Lecture notes: point mutations in a nanobody against a cupin domain protein

The target is the (S)-ureidoglycine aminohydrolase cupin domain-containing protein from Alphaproteobacteria, and the binder is a nanobody; residues are numbered sequentially along each chain as shown.

Target sequence: MATPSIVSFDSVSPEREESLPAAEKLISGTPHQLTENIYEGASGKFFTGFWSSDIGKWHVNYDGEEEFCHILEGEIILTSTEGEAQEFRAGDRFVVPAGFTGTWETVVPCKKLYVISLVG

Starting nanobody sequence: QVQLVESGGGLVQSGDSLRLSCTASGRIALIISMGWYRQAPGKRRELVADIISGDIIRYADSVKGRFTISRDNTKDTVYLQMNSLKPEDTAVYYCNAEGLFRTTDYWGKGTQVTVSS

The predicted pose of the binder on its target:
Amino acid sequence: MATPSIVSFDSVSPEREESLPAAEKLISGTPHQLTENIYEGASGKFFTGFWSSDIGKWHVNYDGEEEFCHILEGEIILTSTEGEAQEFRAGDRFVVPAGFTGTWETVVPCKKLYVISLVG
Amino acid sequence: QVQLVESGGGLVQSGDSLRLSCTASGRIALIISMGWYRQAPGKRRELVADIISGDIIRYADSVKGRFTISRDNTKDTVYLQMNSLKPEDTAVYYCNAEGLFRTTDYWGKGTQVTVSS
């Protein structure tokens, strides 16, 4: 049984996926998004890569997933449906736990390193 | 970019079965879930069943034990086997696919399922 190879981010040329939040989720702005997923685990439940967003605000729902975020650039605010808000900017690290529901607002165009684990 | 095409709807009697299928085409990178929603007249669109990457399967409580979602080995086609159909299952059934961050999704045009008593 061969040991799988270590995957360096520098050795991957990810596909660049451009997107916008769906209209029913969008609250304000035109937050153009770019995703560069570097690695998908063999289980299909583990993802890591880079994501960026222009200024805007939209609804998010983390049912069935949790996310580690390291903000590389910019500034964002995450607000729960109960109104609790937290601001994060370049250098900050946080986890969005599974089941979180609320809004993501990009206040200053941002980029993050993410790790997503699907749970269920 | 991504197009979803449903098939398999129709008019059936209570107790009958139908099988819906949905095929995704176009640029399908980073789609992590495919599934089915339905909308009955005068009601909000609701999740029926979906398959999330890693073979995580979810069902609405109203269809558990009667409906089965599956996908083919290429992961671009999803099926909904609907058994023991009831008049309350009458709705337009929509195929849905979502990307990794659940901010981008795609919808089919829908297929009508009508269950007569």

The structures were modelled, and every effect on binding reported here rests on a computational interface score, not on an experiment.

For the binder in complex with the target, the A29->V + G54->V variant was predicted to be an affinity-neutral change. The baseline, here the starting design, was kept. In CDR1, binder A29 only grazed target E15 and E17, while V29 made firmer contact with E17. In CDR2, G54 lay lightly against target S43, G44 and K45; V54 held no steady contact, though its neighbour D55 gained a salt bridge with K45. Small gains and losses may simply have offset each other.

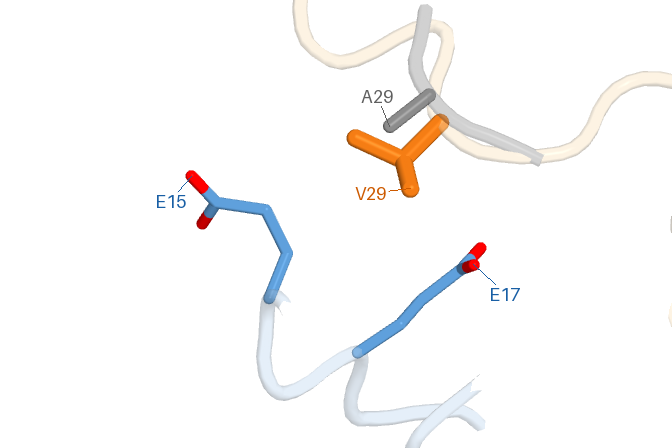
Close-up of A29->V, with the old side chain in gray, the new one in orange and target residues E15 and E17 in blue. These views use one predicted model apiece and draw its polar contacts as dashes; the text follows the consensus of the predictions, so the two can differ.

Against the baseline, R27->K + I32->D + R102->E was predicted to lose on binding, so the starting design stayed. In CDR1, the R27 side chain had hydrogen-bonded to the backbone of target R16, and I32 had rested on target F47 and L118. In CDR3, R102 had formed a salt bridge with target E65 and hydrogen bonds with K25 and the backbone of D63. The mutant's modelled placement was too uncertain to read new contacts. One likely factor is charge: E102 put a negative group where arginine had faced acidic residues.

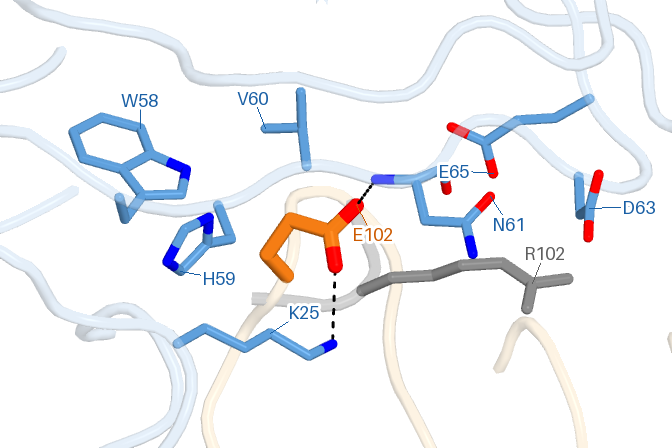
Close-up of R102->E, with target residues K25, W58, H59, V60, N61, D63 and E65.

Mutant I32->Y + I56->Q + T103->A; predicted target binding was greatly diminished, and the starting design remained the baseline. CDR1 residue I32 had touched target F47 and L118, and CDR2 residue I56 had touched K45 and G120. CDR3 residue T103 had sat against target P21 and W58, with hydrogen bonds to Q33 and the backbone of A22. Again the model gave no trustworthy placement for the mutant. Alanine is smaller than threonine, so A103 probably filled less of the space near P21 and W58, but the three mutations cannot be separated.

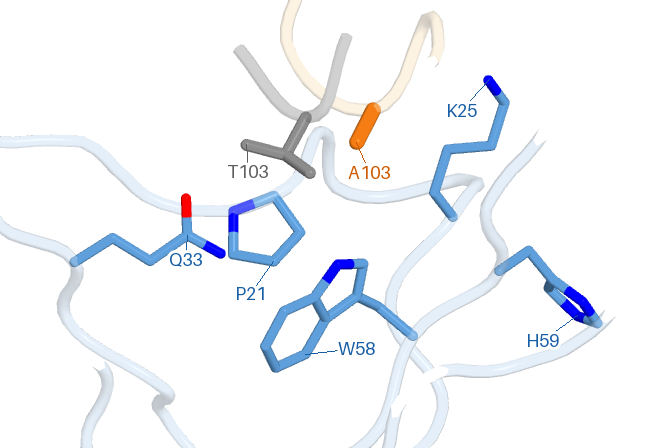
Close-up of T103->A, with target residues P21, K25, Q33, W58 and H59.

L100->H + R102->E + T104->Y vs. the baseline (predicted binding): a large advantage to the baseline, still the starting design. All three positions lie in CDR3. L100 had nestled among target F47, Y114 and I116, R102 had paired with E65, and the T104 side chain had hydrogen-bonded to the backbone of L20. The mutant's pose was too uncertain for its own contacts to be described. Histidine is more polar than leucine, which may suit that largely nonpolar pocket poorly; R102->E, also present, had featured in an earlier losing mutant.

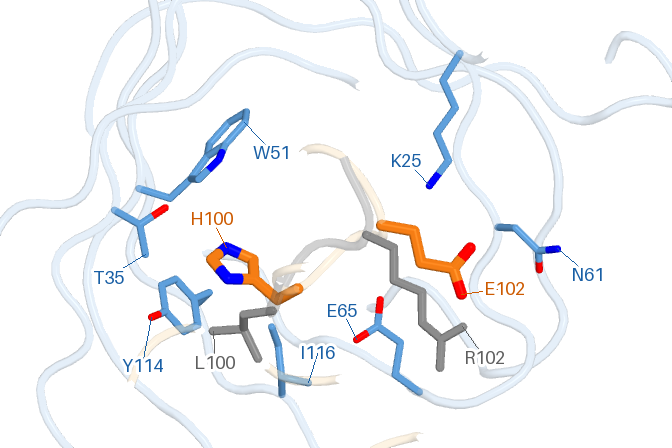
Close-up of L100->H + R102->E, with target residues K25, T35, W51, N61, E65, Y114 and I116.

With S53->G + G54->P made, binding to the target was predicted to be better, and both CDR2 mutations were carried into a new baseline. The S53 side chain had hydrogen-bonded to the backbone of target G44; G53 gave that up and only brushed L118. P54 settled against target K45, which G54 had merely grazed. Nearby, binder I52 reached L118, D55 formed a salt bridge with K45, and I56 touched V119, while R27 lost its bond to R16. Proline is larger than glycine, which may have helped it reach K45, but V54 was larger too and had not held there, so size alone is not the explanation.

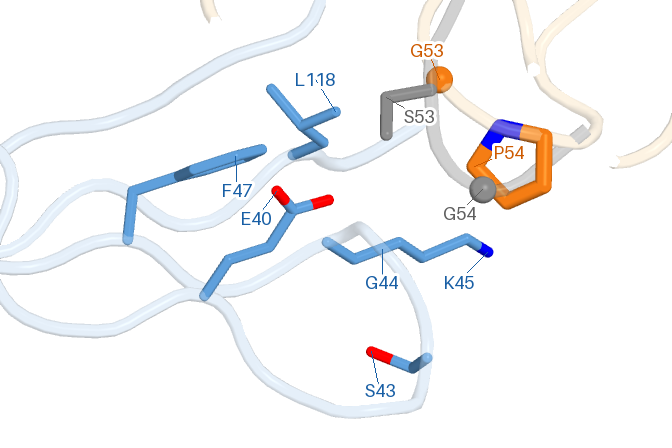
Close-up of S53->G + G54->P, with target residues E40, S43, G44, K45, F47 and L118.

For the binder in complex with the target, the L30->N + G53->I + T103->F variant was predicted to be a strongly affinity-reducing change, and the new baseline held. CDR1 residue L30 had lain against target E17, T35 and N37; G53, in CDR2, had made only slight contact with L118. In CDR3, T103 had touched P21 and W58 and shared a backbone hydrogen bond with A22. No reliable placement emerged for the mutant. Phenylalanine is much bulkier than threonine and may not have fitted, though the other two mutations could also have contributed.

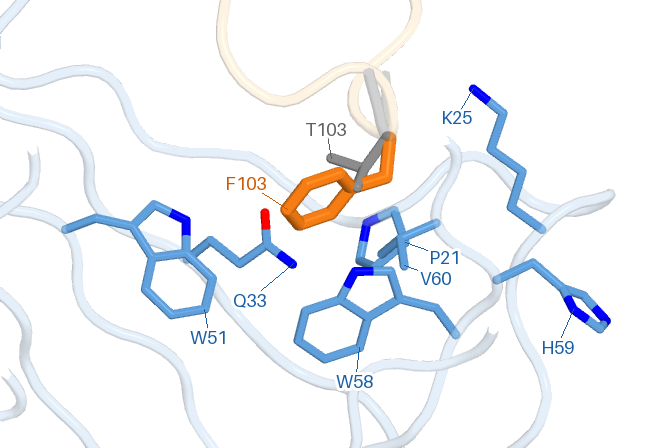
Close-up of T103->F, with target residues P21, K25, Q33, W51, W58, H59 and V60.

Against the baseline, P54->L + F101->L + T103->S was predicted to lose on binding by a large margin; the baseline was unchanged. In CDR2, L54 lost the steady contact P54 had made with target K45. In CDR3, L101 kept W51, Y114 and I116 but dropped T35 and K112. S103 gained a hydrogen bond to target Q33 but lost P21, W58 and the backbone bond with A22. Leucine lacks phenylalanine's aromatic ring, a possible part of the loss at 101.

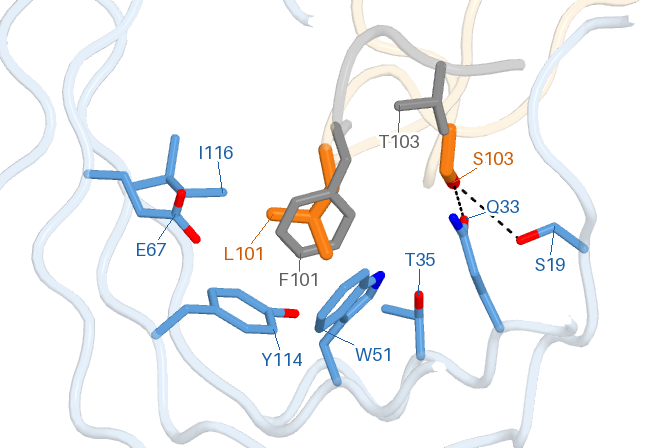
Close-up of F101->L + T103->S, with target residues S19, Q33, T35, W51, E67, Y114 and I116.

Mutant I52->V + L100->M + D105->E; predicted target binding was diminished, and the baseline stayed. CDR2 residue V52 lost I52's contact with target L118, plausibly because valine is shorter. In CDR3, M100 kept I116 but not F47 or Y114. E105 retained D105's salt bridge with target K25 and its awkward closeness to E24, where like charges meet, and added a contact with A22. Binder F101 also shifted, losing T35 and W51 while gaining V60.

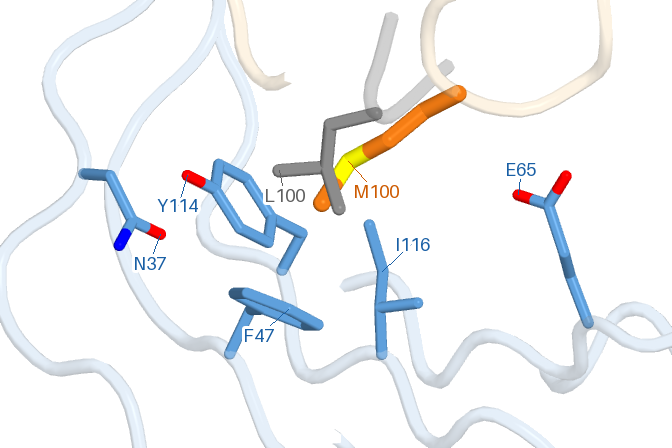
Close-up of L100->M, with target residues N37, F47, E65, Y114 and I116.

L100->G + F101->L vs. the baseline (predicted binding): a large advantage to the baseline, which was retained. Both positions are in CDR3. L100 had contacted target F47, Y114 and I116; G100 only skimmed E17 and T35, as might be expected of a residue with no side chain to fill the space. L101 again kept W51, Y114 and I116 without T35 or K112. In CDR1, binder R27 lost a salt bridge with target E15, and L30 moved from E17 and T35 to F47.

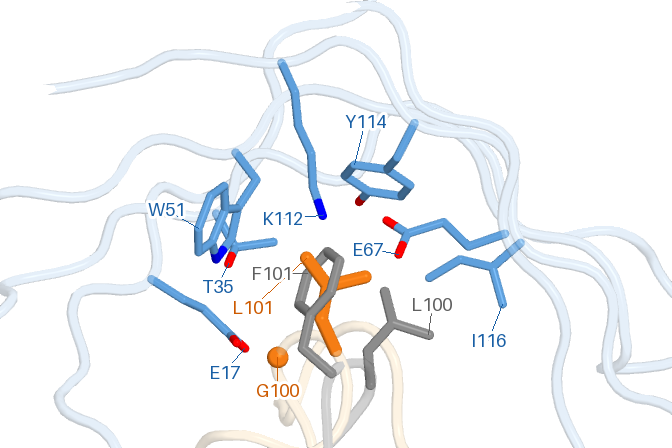
Close-up of L100->G + F101->L, with target residues E17, T35, W51, E67, K112, Y114 and I116.

With R27->F + I57->T + F101->Y made, binding to the target was predicted to be better, and all three mutations joined the baseline. In CDR1, F27 gave up R27's salt bridges with target E15 and E17 and held no steady contact. CDR2 residue 57 had none before or after. The visible gain was in CDR3: Y101 touched V60, Y62, E67 and I116, its side chain hydrogen-bonded to E67 and K112, and its backbone bonded to N61 and E65. Tyrosine keeps an aromatic ring and adds a polar hydroxyl, which plausibly suits this mixed surface, though no mutant tested F101->Y alone.

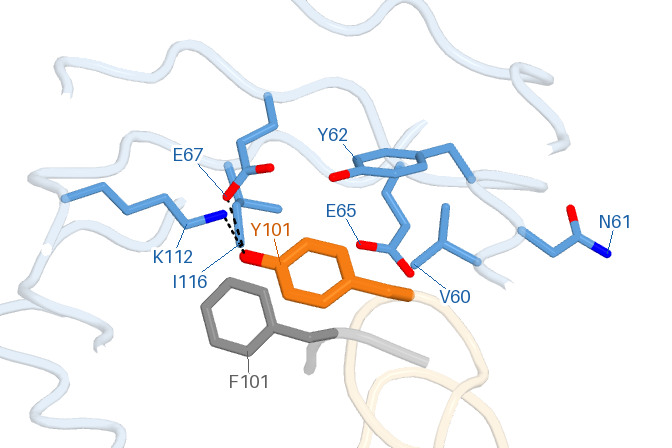
Close-up of F101->Y, with target residues V60, N61, Y62, E65, E67, K112 and I116.

For the binder in complex with the target, the L30->T + I56->V + R102->Q variant was predicted to be a strongly affinity-reducing change, so the baseline stood. CDR1 residue T30 still touched target F47 but lost L30's backbone hydrogen bond to E17. CDR2 residue V56 kept G120 and lost K45 and V119. In CDR3, Q102 kept the backbone bond to K25 and gained a side-chain bond to the backbone of N61, but R102's salt bridge with target D63 was gone. Glutamine is neutral, which likely mattered beside that acid.

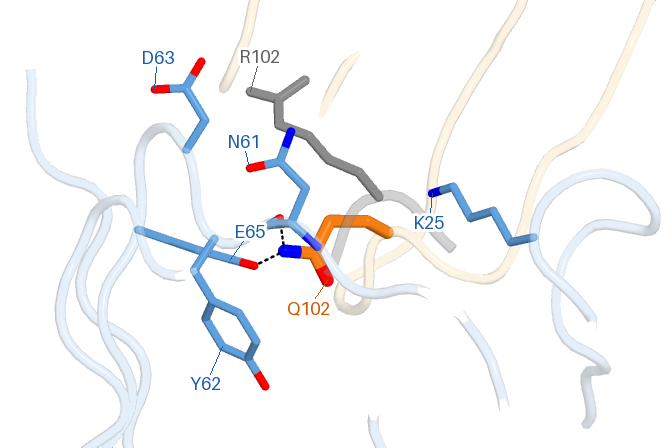
Close-up of R102->Q, with target residues K25, N61, Y62, D63 and E65.

Against the baseline, I28->T + Y101->G + D105->E was predicted to lose on binding, and the baseline was kept. I28, in CDR1, had only grazed target E17, and T28 held nothing steady. In CDR3, G101 preserved the backbone hydrogen bonds with N61 and E65 but lost everything the tyrosine side chain had made, including the bonds to E67 and K112. E105, like D105, sat near the like-charged E24. The missing side chain at 101 is a plausible main cause.

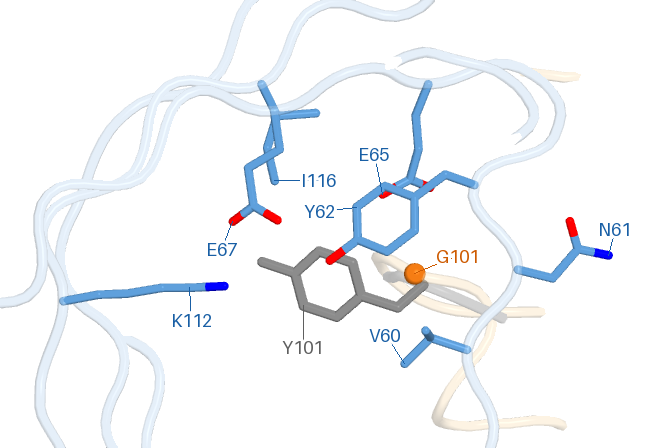
Close-up of Y101->G, with target residues V60, N61, Y62, E65, E67, K112 and I116.

Mutant L30->I + Y101->D; predicted target binding was diminished, leaving the baseline in place. In CDR1, I30 moved to target N37, losing L30's contact with F47 and its backbone bond to E17. In CDR3, D101 only skimmed Q33 and W51, and all of Y101's listed contacts disappeared. Binder R102 also lost its salt bridge with D63. Aspartate is negatively charged, so it was probably unwelcome near target E65 and E67.

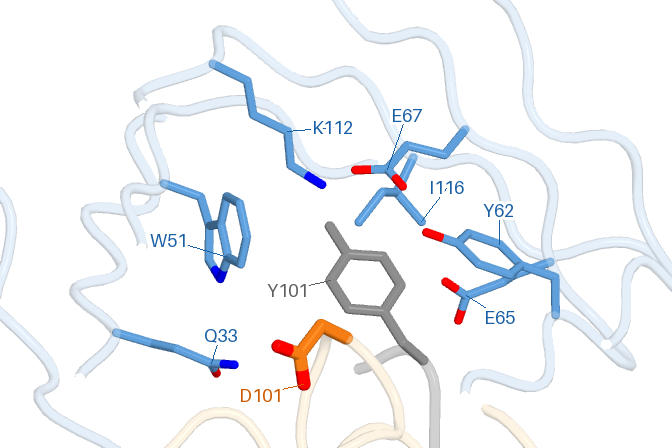
Close-up of Y101->D, with target residues Q33, W51, Y62, E65, E67, K112 and I116.

I28->N + R102->A vs. the baseline (predicted binding): a large advantage to the baseline, which did not change. CDR1 residue 28 made only slight contact in either form, shifting from target E17 to E15 and R16. In CDR3, A102 kept the backbone hydrogen bond to K25 but lost the contacts with N61 and D63, including the salt bridge. Alanine carries no charge to pair with D63, a likely reason for the drop. Binder Y101 also lost its backbone bond with N61.

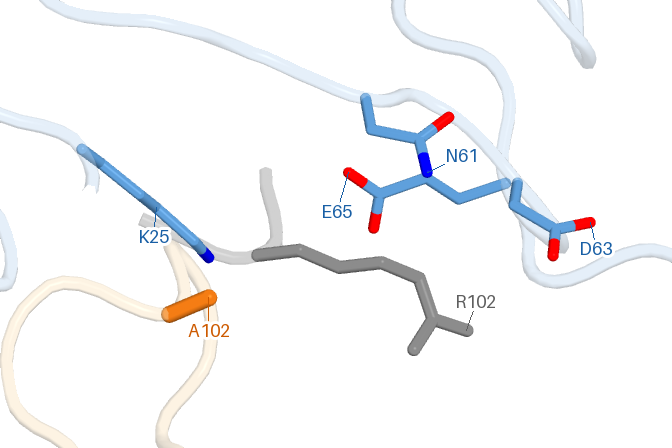
Close-up of R102->A, with target residues K25, N61, D63 and E65.

With I28->T + Y101->L + R102->G made, binding to the target was predicted to be much poorer, and the baseline remained. T28, in CDR1, lost I28's faint touch on E17. In CDR3, L101 contacted W51, E67 and I116 and kept the backbone bond to E65, but lost the tyrosine's hydrogen bonds to E67 and K112. G102 kept only the backbone bond to K25. Losing the polar aromatic ring and the positive charge together may explain the size of the drop.

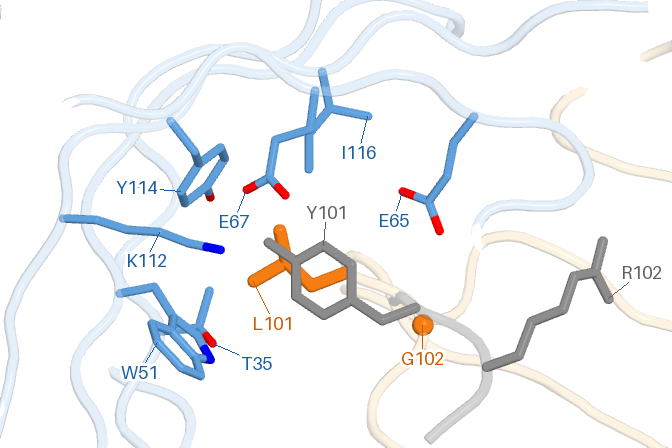
Close-up of Y101->L + R102->G, with target residues T35, W51, E65, E67, K112, Y114 and I116.

For the binder in complex with the target, the I52->L + I56->L variant was predicted to be an affinity-reducing change, and the baseline was retained. Both positions are in CDR2. L52 kept target L118 and added G64; L56 kept V119 and G120 but lost K45. All these side chains are nonpolar and most contacts survived, so the contacts do not fully explain the result.

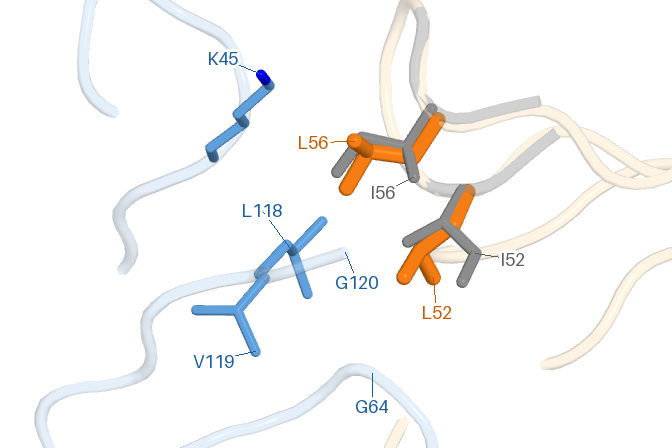
Close-up of I52->L + I56->L, with target residues K45, G64, L118, V119 and G120.

Against the baseline, A29->S + D105->E was predicted to tie on binding, and the baseline was left as it was. In CDR1, S29 made a backbone hydrogen bond to target E17 and firmer contact with it than A29 had. In CDR3, E105 stayed close to E24, just as D105 had. Both acids carry the same charge, which fits the lack of change there.

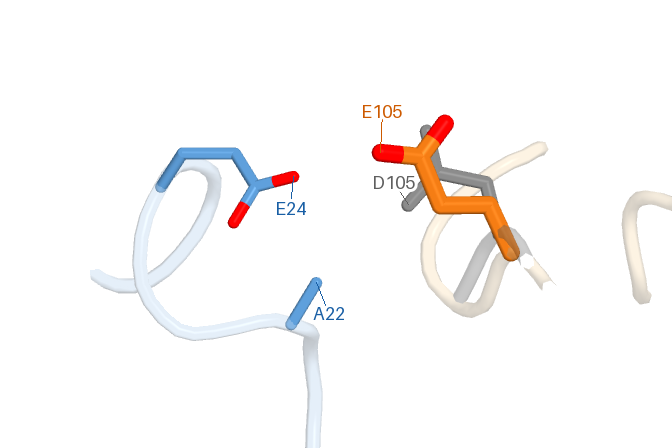
Close-up of D105->E, with target residues A22 and E24.

Mutant I32->A + G53->S; predicted target binding was greatly diminished, and the baseline stayed. In CDR1, I32 had rested on target E65 and L118, whereas the smaller A32 only grazed E65, a plausible source of loss. In CDR2, S53 made firmer contact with L118, but I52 lost that residue and I56 lost K45 and V119. The two mutations were not tested apart.

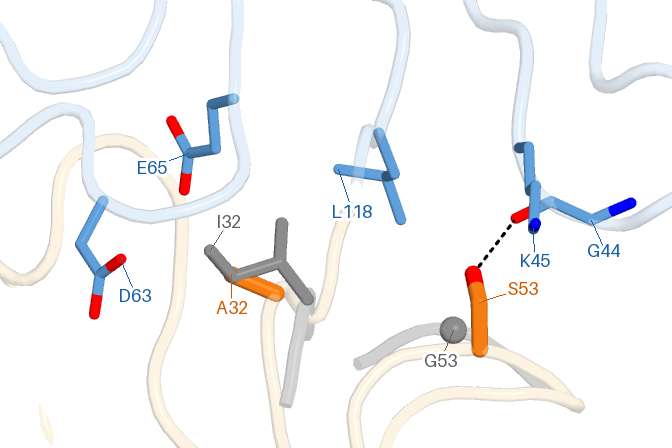
Close-up of I32->A + G53->S, with target residues G44, K45, D63, E65 and L118.

The overall best was therefore the starting design with R27->F, S53->G, G54->P, I57->T and F101->Y. It was predicted to bind far better than the start, with moderate confidence in its modelled interface.

Final nanobody sequence: QVQLVESGGGLVQSGDSLRLSCTASGFIALIISMGWYRQAPGKRRELVADIIGPDITRYADSVKGRFTISRDNTKDTVYLQMNSLKPEDTAVYYCNAEGLYRTTDYWGKGTQVTVSS

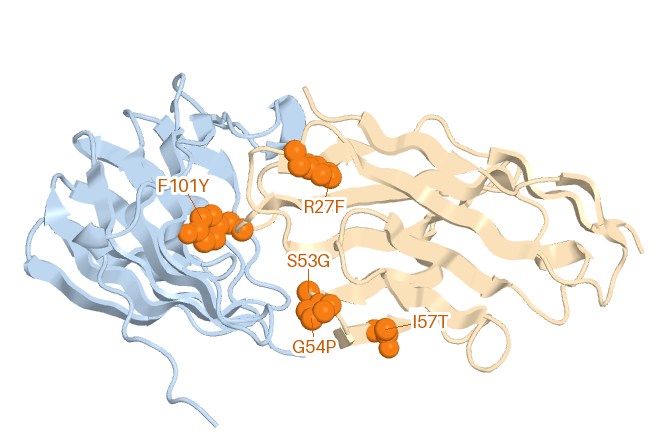
The whole final complex, target in pale blue and binder in pale orange, with side chains that differ from the start as orange spheres.

What this target wants from a binder, as far as the predictions go, is a CDR3 anchor with a CDR2 and CDR1 frame. At 102 they favor arginine, whose positive charge suits target D63; every mutant with E, Q, A or G there lost. At 101 they favor an aromatic residue, and tyrosine in particular, which can also hydrogen-bond to E67 and K112; mutants with L, G or D lost. At 103 they favor threonine, since smaller A and S and larger F all came with large losses. At 100 they favor leucine against the nonpolar patch around I116.

In CDR1 and CDR2, the predictions favor keeping nonpolar L30, I32, I52 and I56, and G53 with P54 beside target K45. Even similar nonpolar swaps appeared in losing mutants, but always in combination, so the individual costs are uncertain. Positions 29 and 105 looked tolerant, and the salt bridges of R27 appeared dispensable. Above all, the predictions advise against acidic side chains at 101 and 102, near the target's own acids, and against shrinking the side chains that fill CDR3.